The binder covers a largely hydrophobic surface on a DUF2577 domain-containing protein from Paenibacillus. The surface is made of several strands, bordered by helical and loop residues, and includes a few charged side chains.

The target sequence is: MIDVIKRVSIAAVDSTNPVTIAYGTVTSTSPFEVLVDQRFTLPEEVLVIPEYASKLNLVNGDKILMLRVQGGQNFVVLDRLVNP

The starting design, a helical minibinder of 93 residues, is: MSFKAIARRAIEAGKEVAKIESINDVDASVDKILQKQFGGKISKKQFNNLRTLVADASKIIFRFYNDGEISKKQLKSKLYRVTMLIIILYLSN

Here is the predicted structure of the unmutated complex.
């Protein structure tokens, strides 16, 4: 878990592209896709699922909290907002 | 700061954030909690960014609670876990 997290480059954050909080709804699990702001579907390529988040067993309709990093090039899954 | 020190302080910060009672208290409480755990131990830029991340995440979780989507027990659990994860992810480059 922690080693996977360290591979995501958060250290390159600068003041023009700060790390921010985002949340969205899972719209597909294969491929993994998340709808943000009811407008933007984040494709699997920008979604980072650390080992702890893989254990959440996310399904369509789940609302999730994420870190938006590298100006939106990566979104790291933090947690499910509503438990089943 | 070592990973063990970050993790220990992240756990303590998460426990304290989980005690926040109202969305209106989030900004002041998060600032105080993070000053206690990380004041003088990380750069000012890191501290300011971390404070914003934890406060923004906490407010989102509180909105779900205030809207009746999650219980108070779930609120406290998510405040704890999300705060801990943000701190570890942000500070453990």
């Amino acid at each position: 878990m922690i080693d996977v997290i360290k591979r995501v480059s958060i250290a390159a954050v600068d003041s023009t592209n700060p790390v921010t909080i985002a949340y969205g709804t899972v719209t597909s699990t294969s491929p993994f896709e998340v709808l943000v702001d009811q407008r933007f579907t984040l494709p699997e390529e920008v979604l980072v699922i650390p080992e702890y988040a893989s254990k959440l067993n996310l399904v369509n309709g789940d609302k999730i909290l994420m870190l938006r990093v590298q100006g939106g090039q990566n979104f790291v899954v933090l947690d499910r907002l509503v438990n089943p | 700061m070592s990973f063990k020190a970050i993790a220990r302080r992240a756990i303590e910060a998460g426990k304290e954030v989980a005690k926040i009672e109202s969305i209106n208290d989030v900004d002041a409480s998060v600032d105080k909690i993070l000053q206690k755990q990380f004041g003088g131990k990380i750069s000012k830029k890191q501290f300011n960014n971390l404070r914003t991340l934890v406060a923004d995440a906490s407010k989102i979780i509180f909105r779900f609670y205030n809207d009746g989507e999650i219980s108070k027990k779930q609120l406290k659990s998510k405040l704890y876990r999300v705060t801990m994860l943000i701190i570890i992810l942000y500070l453990s480059n």

At the start, the binder's third helix lies across target V19, T20, I21 and Y23, while its fourth helix meets target L65, L67 and the stretch from L78 to L81. All structures and changes in binding described here come from computation, with nothing measured in a laboratory. Each trial makes one or two substitutions in the baseline, the best design so far, and is compared with it.

What happens when L89Y and Y90W enlarge two neighbours in the binder's fourth helix? L89 rests against target I5 and L67, and Y90 against target I10. The variant is predicted to bind worse, so the baseline stands. Y89 keeps only target L67, and W90 moves to target V19. The larger rings may fit this aliphatic patch poorly, though their effects cannot be separated.

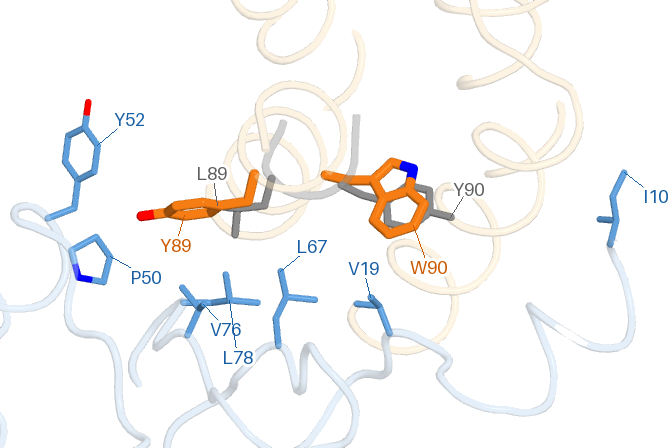
L89Y and Y90W near target I10, V19 and L67, with old side chains in gray, new ones in orange and target residues in blue. These views use one predicted model apiece and draw its polar contacts as dashes; the text follows the consensus of the predictions, so the two can differ.

How does the binder respond to L85V with N93L? L85, in the fourth helix, touches target Y52 and L78, while the terminal N93 only grazes target K6 and A11. This pair ranks lower and is dropped. V85 reaches target Y52 alone, and L93 finds no lasting partner. Elsewhere, binder L53 gains target L67 and binder I70 loses target V82. Valine may supply too little hydrophobic bulk, but N93L could also contribute.

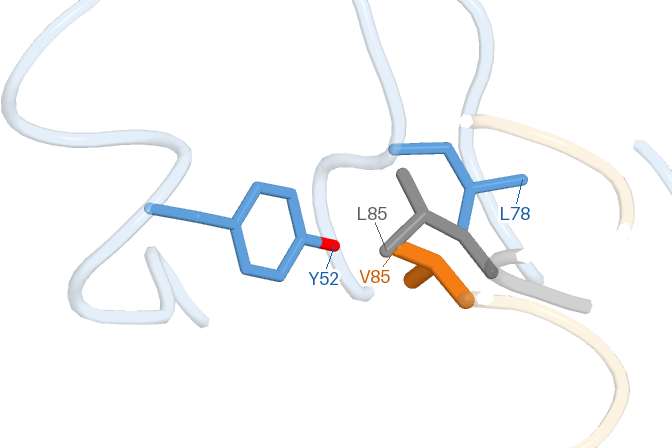
L85V beside target Y52 and L78.

What do L53K and I86L do together? L53, in the third helix, sits on target V19, T20 and I21, and I86, in the fourth, meets target L78. The modelled interaction gets much weaker, and neither substitution is kept. The variant cannot be placed reliably on the target. Putting a charge on a hydrophobic patch is a likelier cause than exchanging isoleucine for its isomer, although neither is tested alone.

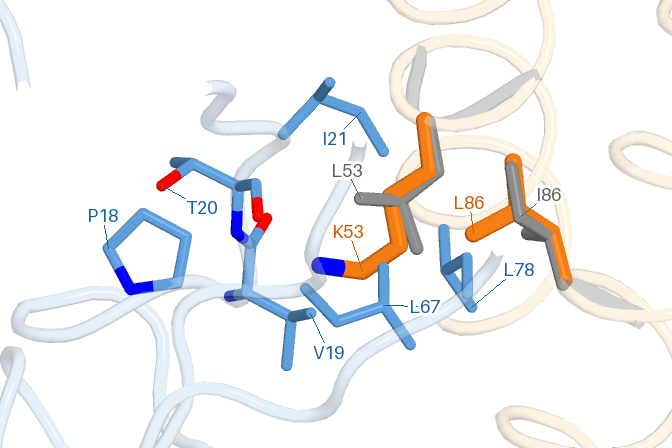
L53K and I86L overlaid on the baseline's pose, near target V19, T20, I21 and L78.

What is the effect of R81Y alone? Binder R81, in the fourth helix, forms a salt bridge with target D79. The substitution is predicted to weaken binding greatly and is rejected. No dependable arrangement of the complex emerges. Tyrosine is uncharged, so the loss of the ion pair is a plausible explanation.

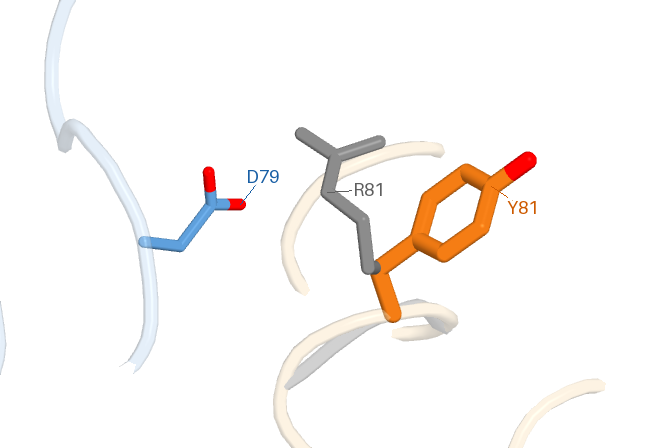
R81Y overlaid on the baseline's pose, beside target D79.

What about R81N combined with L85F? These replace the binder's partner for target D79 and the leucine against target Y52 and L78. The result is inferior by the score, leaving the baseline unchanged. Its position on the target is too uncertain for contacts to be read. Asparagine is polar but short and neutral, so it probably cannot stand in for arginine; the phenylalanine's share is unknown.

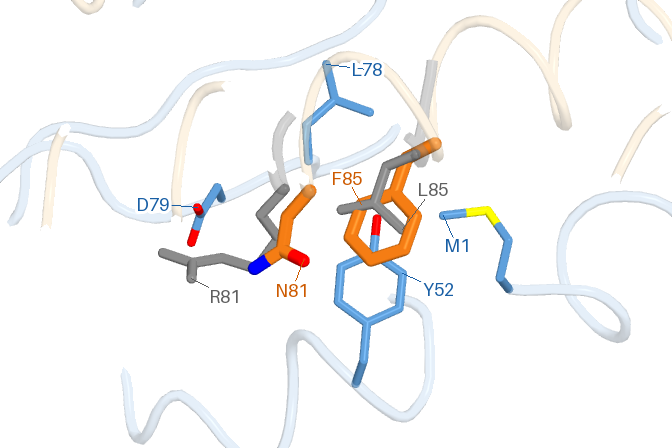
R81N and L85F with target M1, Y52, L78 and D79.

How does R81L fare? Here only the binder arginine that pairs with target D79 changes. The design ranks far lower and is set aside. It has no trustworthy placement on the target. Leucine offers a carboxylate neither charge nor hydrogen bonds, which supports the inference that this position needs a positive side chain.

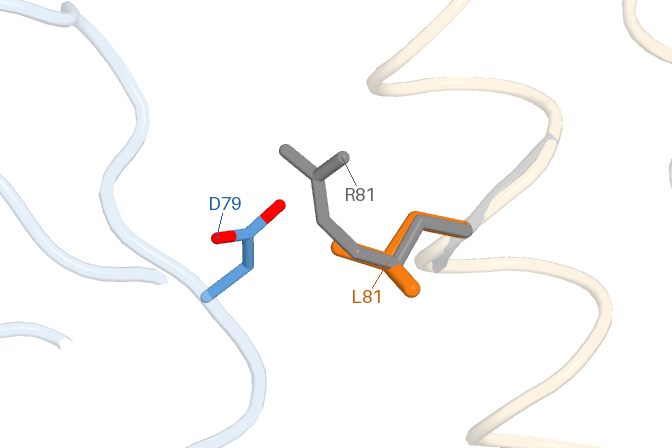
R81L overlaid on the baseline's pose, next to target D79.

What does E69M do in the loop between the binder's third and fourth helices? E69 makes only glancing contact with target V82. Predicted binding stays about the same, so the baseline keeps its glutamate. M69 does settle against target V82, but that added hydrophobic contact apparently brings little net benefit.

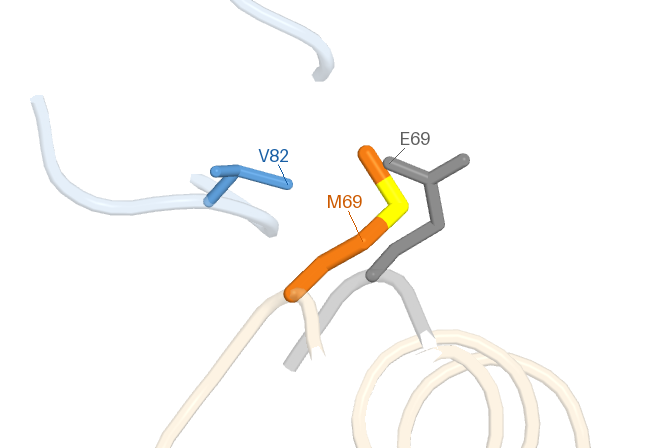
E69M beside target V82.

What follows when F64V shrinks a side chain in the binder's third helix? F64 contacts target Y23, K63, L81 and V82. The variant is predicted to bind better and becomes the baseline. V64 touches only target Y23, but binder I61 now reaches target L65 and L81, and binder F3 meets target K6. Binder I60 loses target L81, binder I70 loses target V82, and binder K78 gives up a hydrogen bond to target N83. The smaller side chain may let the helix sit more comfortably on the strands, even though it touches less itself.

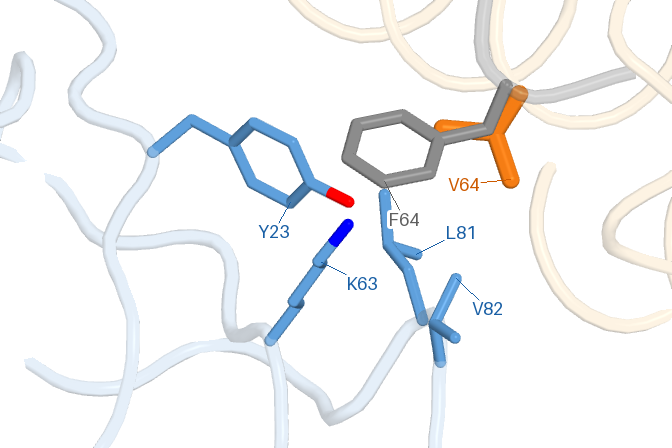
F64V among target Y23, K63, L81 and V82.

How do L53F and E69Q affect this baseline? Binder L53 lies on target V19, T20 and I21, while binder E69 now touches target V82 and forms a salt bridge with target K63. Binding is predicted to be much worse, and the pair is discarded. No reliable complex is obtained. The ring may crowd a site that suits leucine, and glutamine lacks the charge for the salt bridge; either or both could matter.

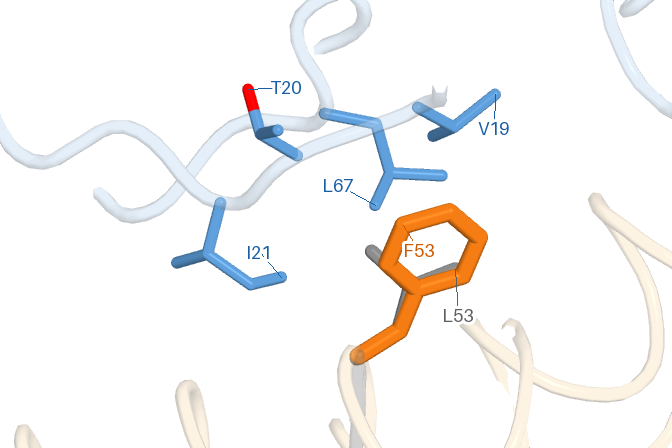
L53F overlaid on the baseline's pose, near target V19, T20, I21 and L67.

What comes of L85I with Y90F? In the baseline, binder L85 contacts target Y52 and L78, and binder Y90 lies against target V13 and V19. The ranking is essentially unchanged, so neither is adopted. I85 retains target Y52 and F90 retains target V19. Binder K45 and N49 gain hydrogen bonds to the target backbone at S15 and V19 respectively, and binder L53 adds target L67. Side chains of similar size and character seem tolerated, perhaps because gains offset losses.

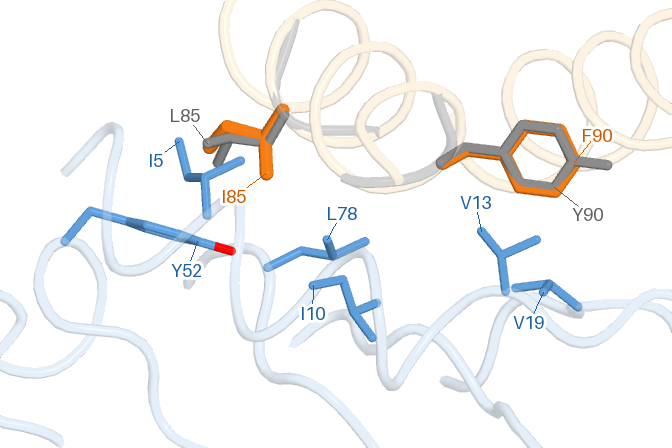
L85I and Y90F near target V13, V19, Y52 and L78.

Where do K45F and M84S leave the design? Neither K45, in the binder's third helix, nor M84, in its fourth, holds a steady contact with the target. The modelled interaction gets stronger, and both substitutions join the baseline. F45 lies against target D14 and S15, while S84 has no regular partner. Binder F3 loses target K6, and binder Y90 loses target V19. The ring may help by covering the target loop, but an indirect effect of serine cannot be excluded.

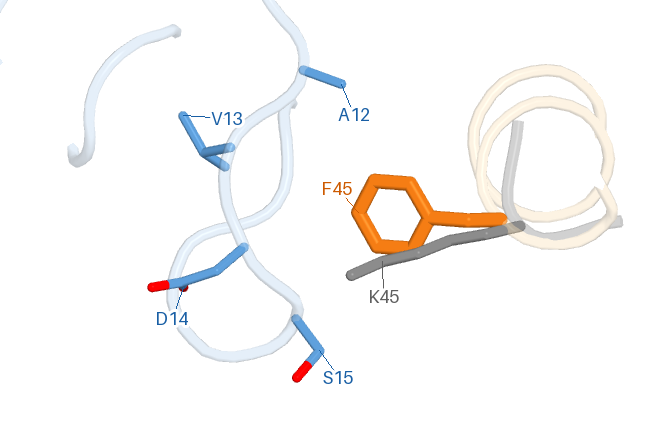
K45F beside target A12, V13, D14 and S15.

What if K78F and R81S replace two positive charges on the binder's fourth helix? Both original residues form salt bridges with target D79, and K78 also touches target L81 and donates a hydrogen bond to the backbone of target R80. The variant is far inferior by the score and goes no further. Its contacts cannot be assigned with confidence. Leaving target D79 without either charged partner is the likely cost, though the part played by K78F is not isolated.

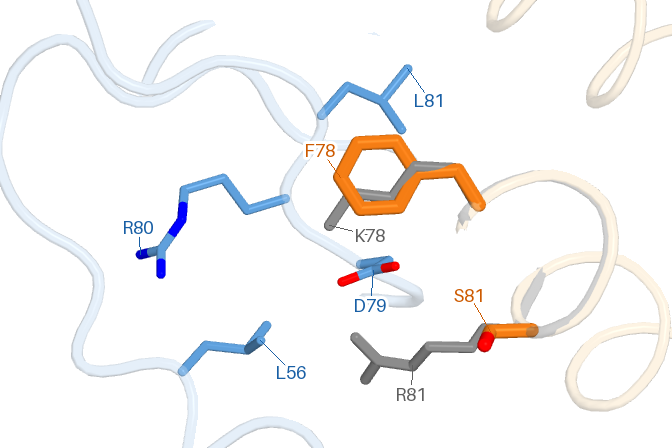
K78F and R81S overlaid on the baseline's pose, near target D79, R80 and L81.

What is the result of A7E with D67N? A7, in the binder's first helix, and D67, in its third, have no persistent target contacts. The pair is predicted to strengthen binding and is carried into the baseline. E7 and N67 have no steady partners on the target either, so contacts do not explain the result. A shift in charge distribution or helix stability is possible.

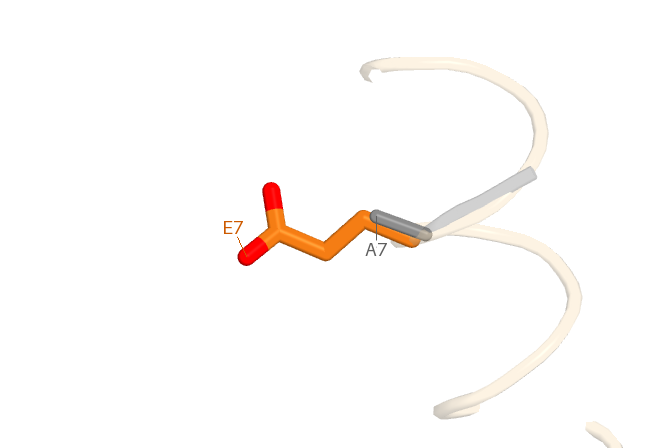
A7E on the binder, with no target residue close enough to draw.

And when E7A restores the alanine alongside R51K? Neither binder E7 nor R51, in the third helix, steadily engages the target. This design ranks lower, so E7 and R51 stay. The replacements make no lasting contacts, while binder Y90 loses a contact it has with target I10 in this baseline. The outcome is consistent with an indirect benefit from E7, but R51K could equally be responsible.

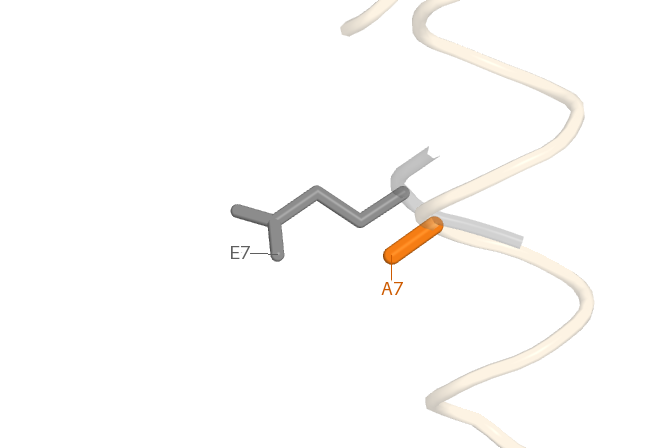
E7A on the binder, with no target residue within drawing range.

How does R81A work out with L89M? Binder R81 pairs with target D79, and binder L89 sits among target M1, I5 and L67. Predicted binding weakens sharply, and the baseline is retained. A81 scarcely reaches target D79, M89 shifts to target V8, L67 and V76, and binder Y90 loses target I10. Since methionine still finds hydrophobic partners, the missing salt bridge is the likelier cause, in line with the other substitutions of R81.

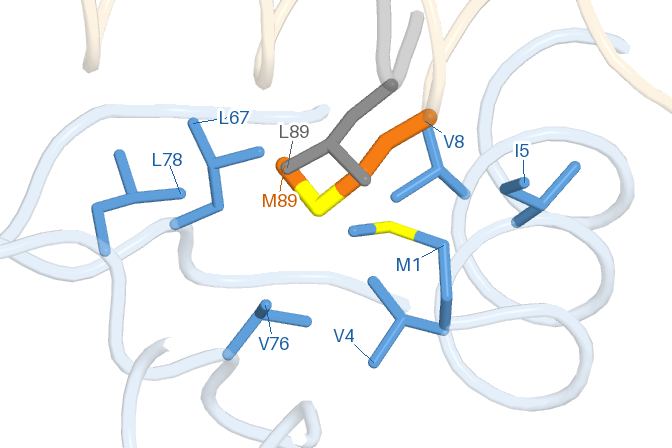
L89M among target M1, I5, V8, L67 and V76.

What happens if F45K and V64F bring back two starting residues? Binder F45 now rests on target A12 and S15, and binder V64 on target Y23 and V82. The double reversal is predicted to bind worse and is not kept. K45 only brushes target V13, D14 and S15, while F64 again spans target Y23, K63, L81 and V82. Several starting contacts return, but binder I61 loses target L81 and binder E69 loses target V82. This agrees with the earlier trials at these positions and suggests that fit matters more than how much one residue touches.

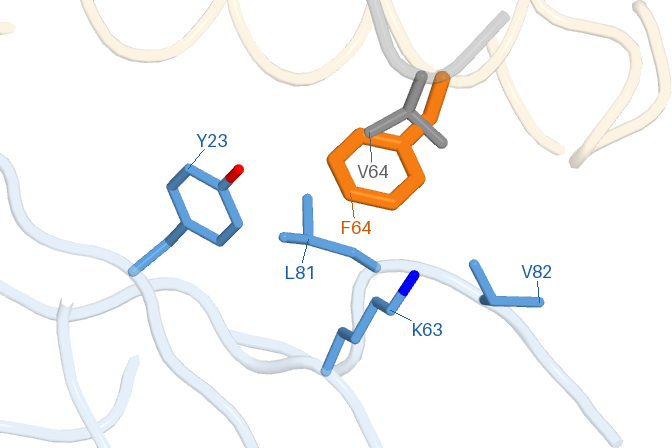
V64F with target Y23, K63, L81 and V82.

What do L53W and Y90L bring? Binder L53 covers target V19, T20 and I21, and binder Y90 now contacts target I10 and A11. The modelled interaction becomes far weaker, so both are rejected. W53 touches target V19 and L67, and L90 has no stable contact. Binder L89 loses target L67, while binder I60 gains target I21. Tryptophan may be too bulky for its site and leucine too short to reach the target loop, but the two effects are entangled.

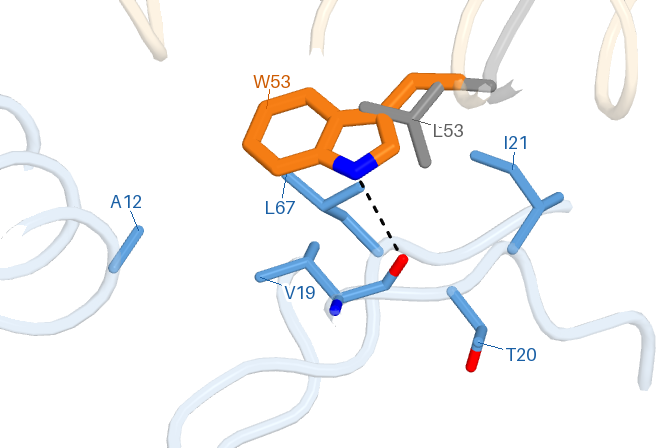
L53W near target V19, T20, I21 and L67.

The best design overall carries A7E, K45F, F64V, D67N and M84S. It ranks far higher than the starting design, and its interface is predicted with confidence.

Its sequence is: MSFKAIERRAIEAGKEVAKIESINDVDASVDKILQKQFGGKISKFQFNNLRTLVADASKIIFRVYNNGEISKKQLKSKLYRVTSLIIILYLSN

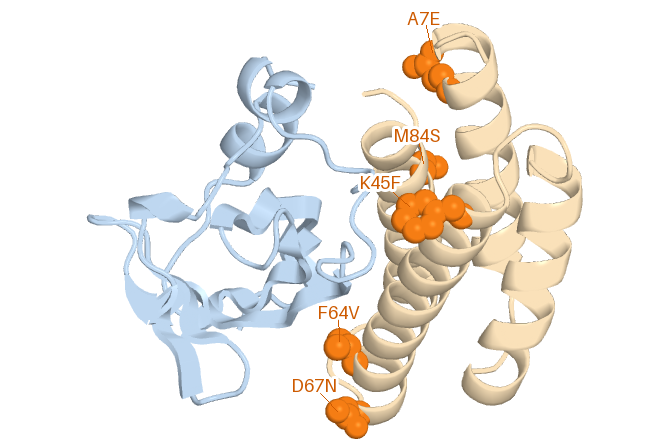
The whole final complex, with the target in pale blue, the binder in pale orange and side chains that differ from the start as orange spheres.

What, then, does this target want from a binder? The predictions favor a closely fitted hydrophobic face with positive charge beside target D79. Arginine at binder position 81 has the clearest support, since every variant lacking it ranks lower, including those with no other substitution. Binder K78 shares that acidic partner, and binder E69 pairs with target K63, although the evidence for these two is less direct.

On the target's strands and nearby helical residues, the predictions favor aliphatic side chains of moderate size: leucine at binder position 53, valine over phenylalanine at 64, leucine or isoleucine at 85, and leucine at 89, supported by binder I60, I61, V82 and I86. Aromatic rings at binder positions 45 and 90 appear to suit the target's loop residues. Binder E7, N67 and S84 accompany predicted gains, but their individual roles remain unresolved.

The predictions argue most firmly against removing the charge at binder position 81. From paired substitutions, they also discourage a charge or a large ring at 53, larger rings at 89 and 90, and trimming 85 to valine or 90 to leucine.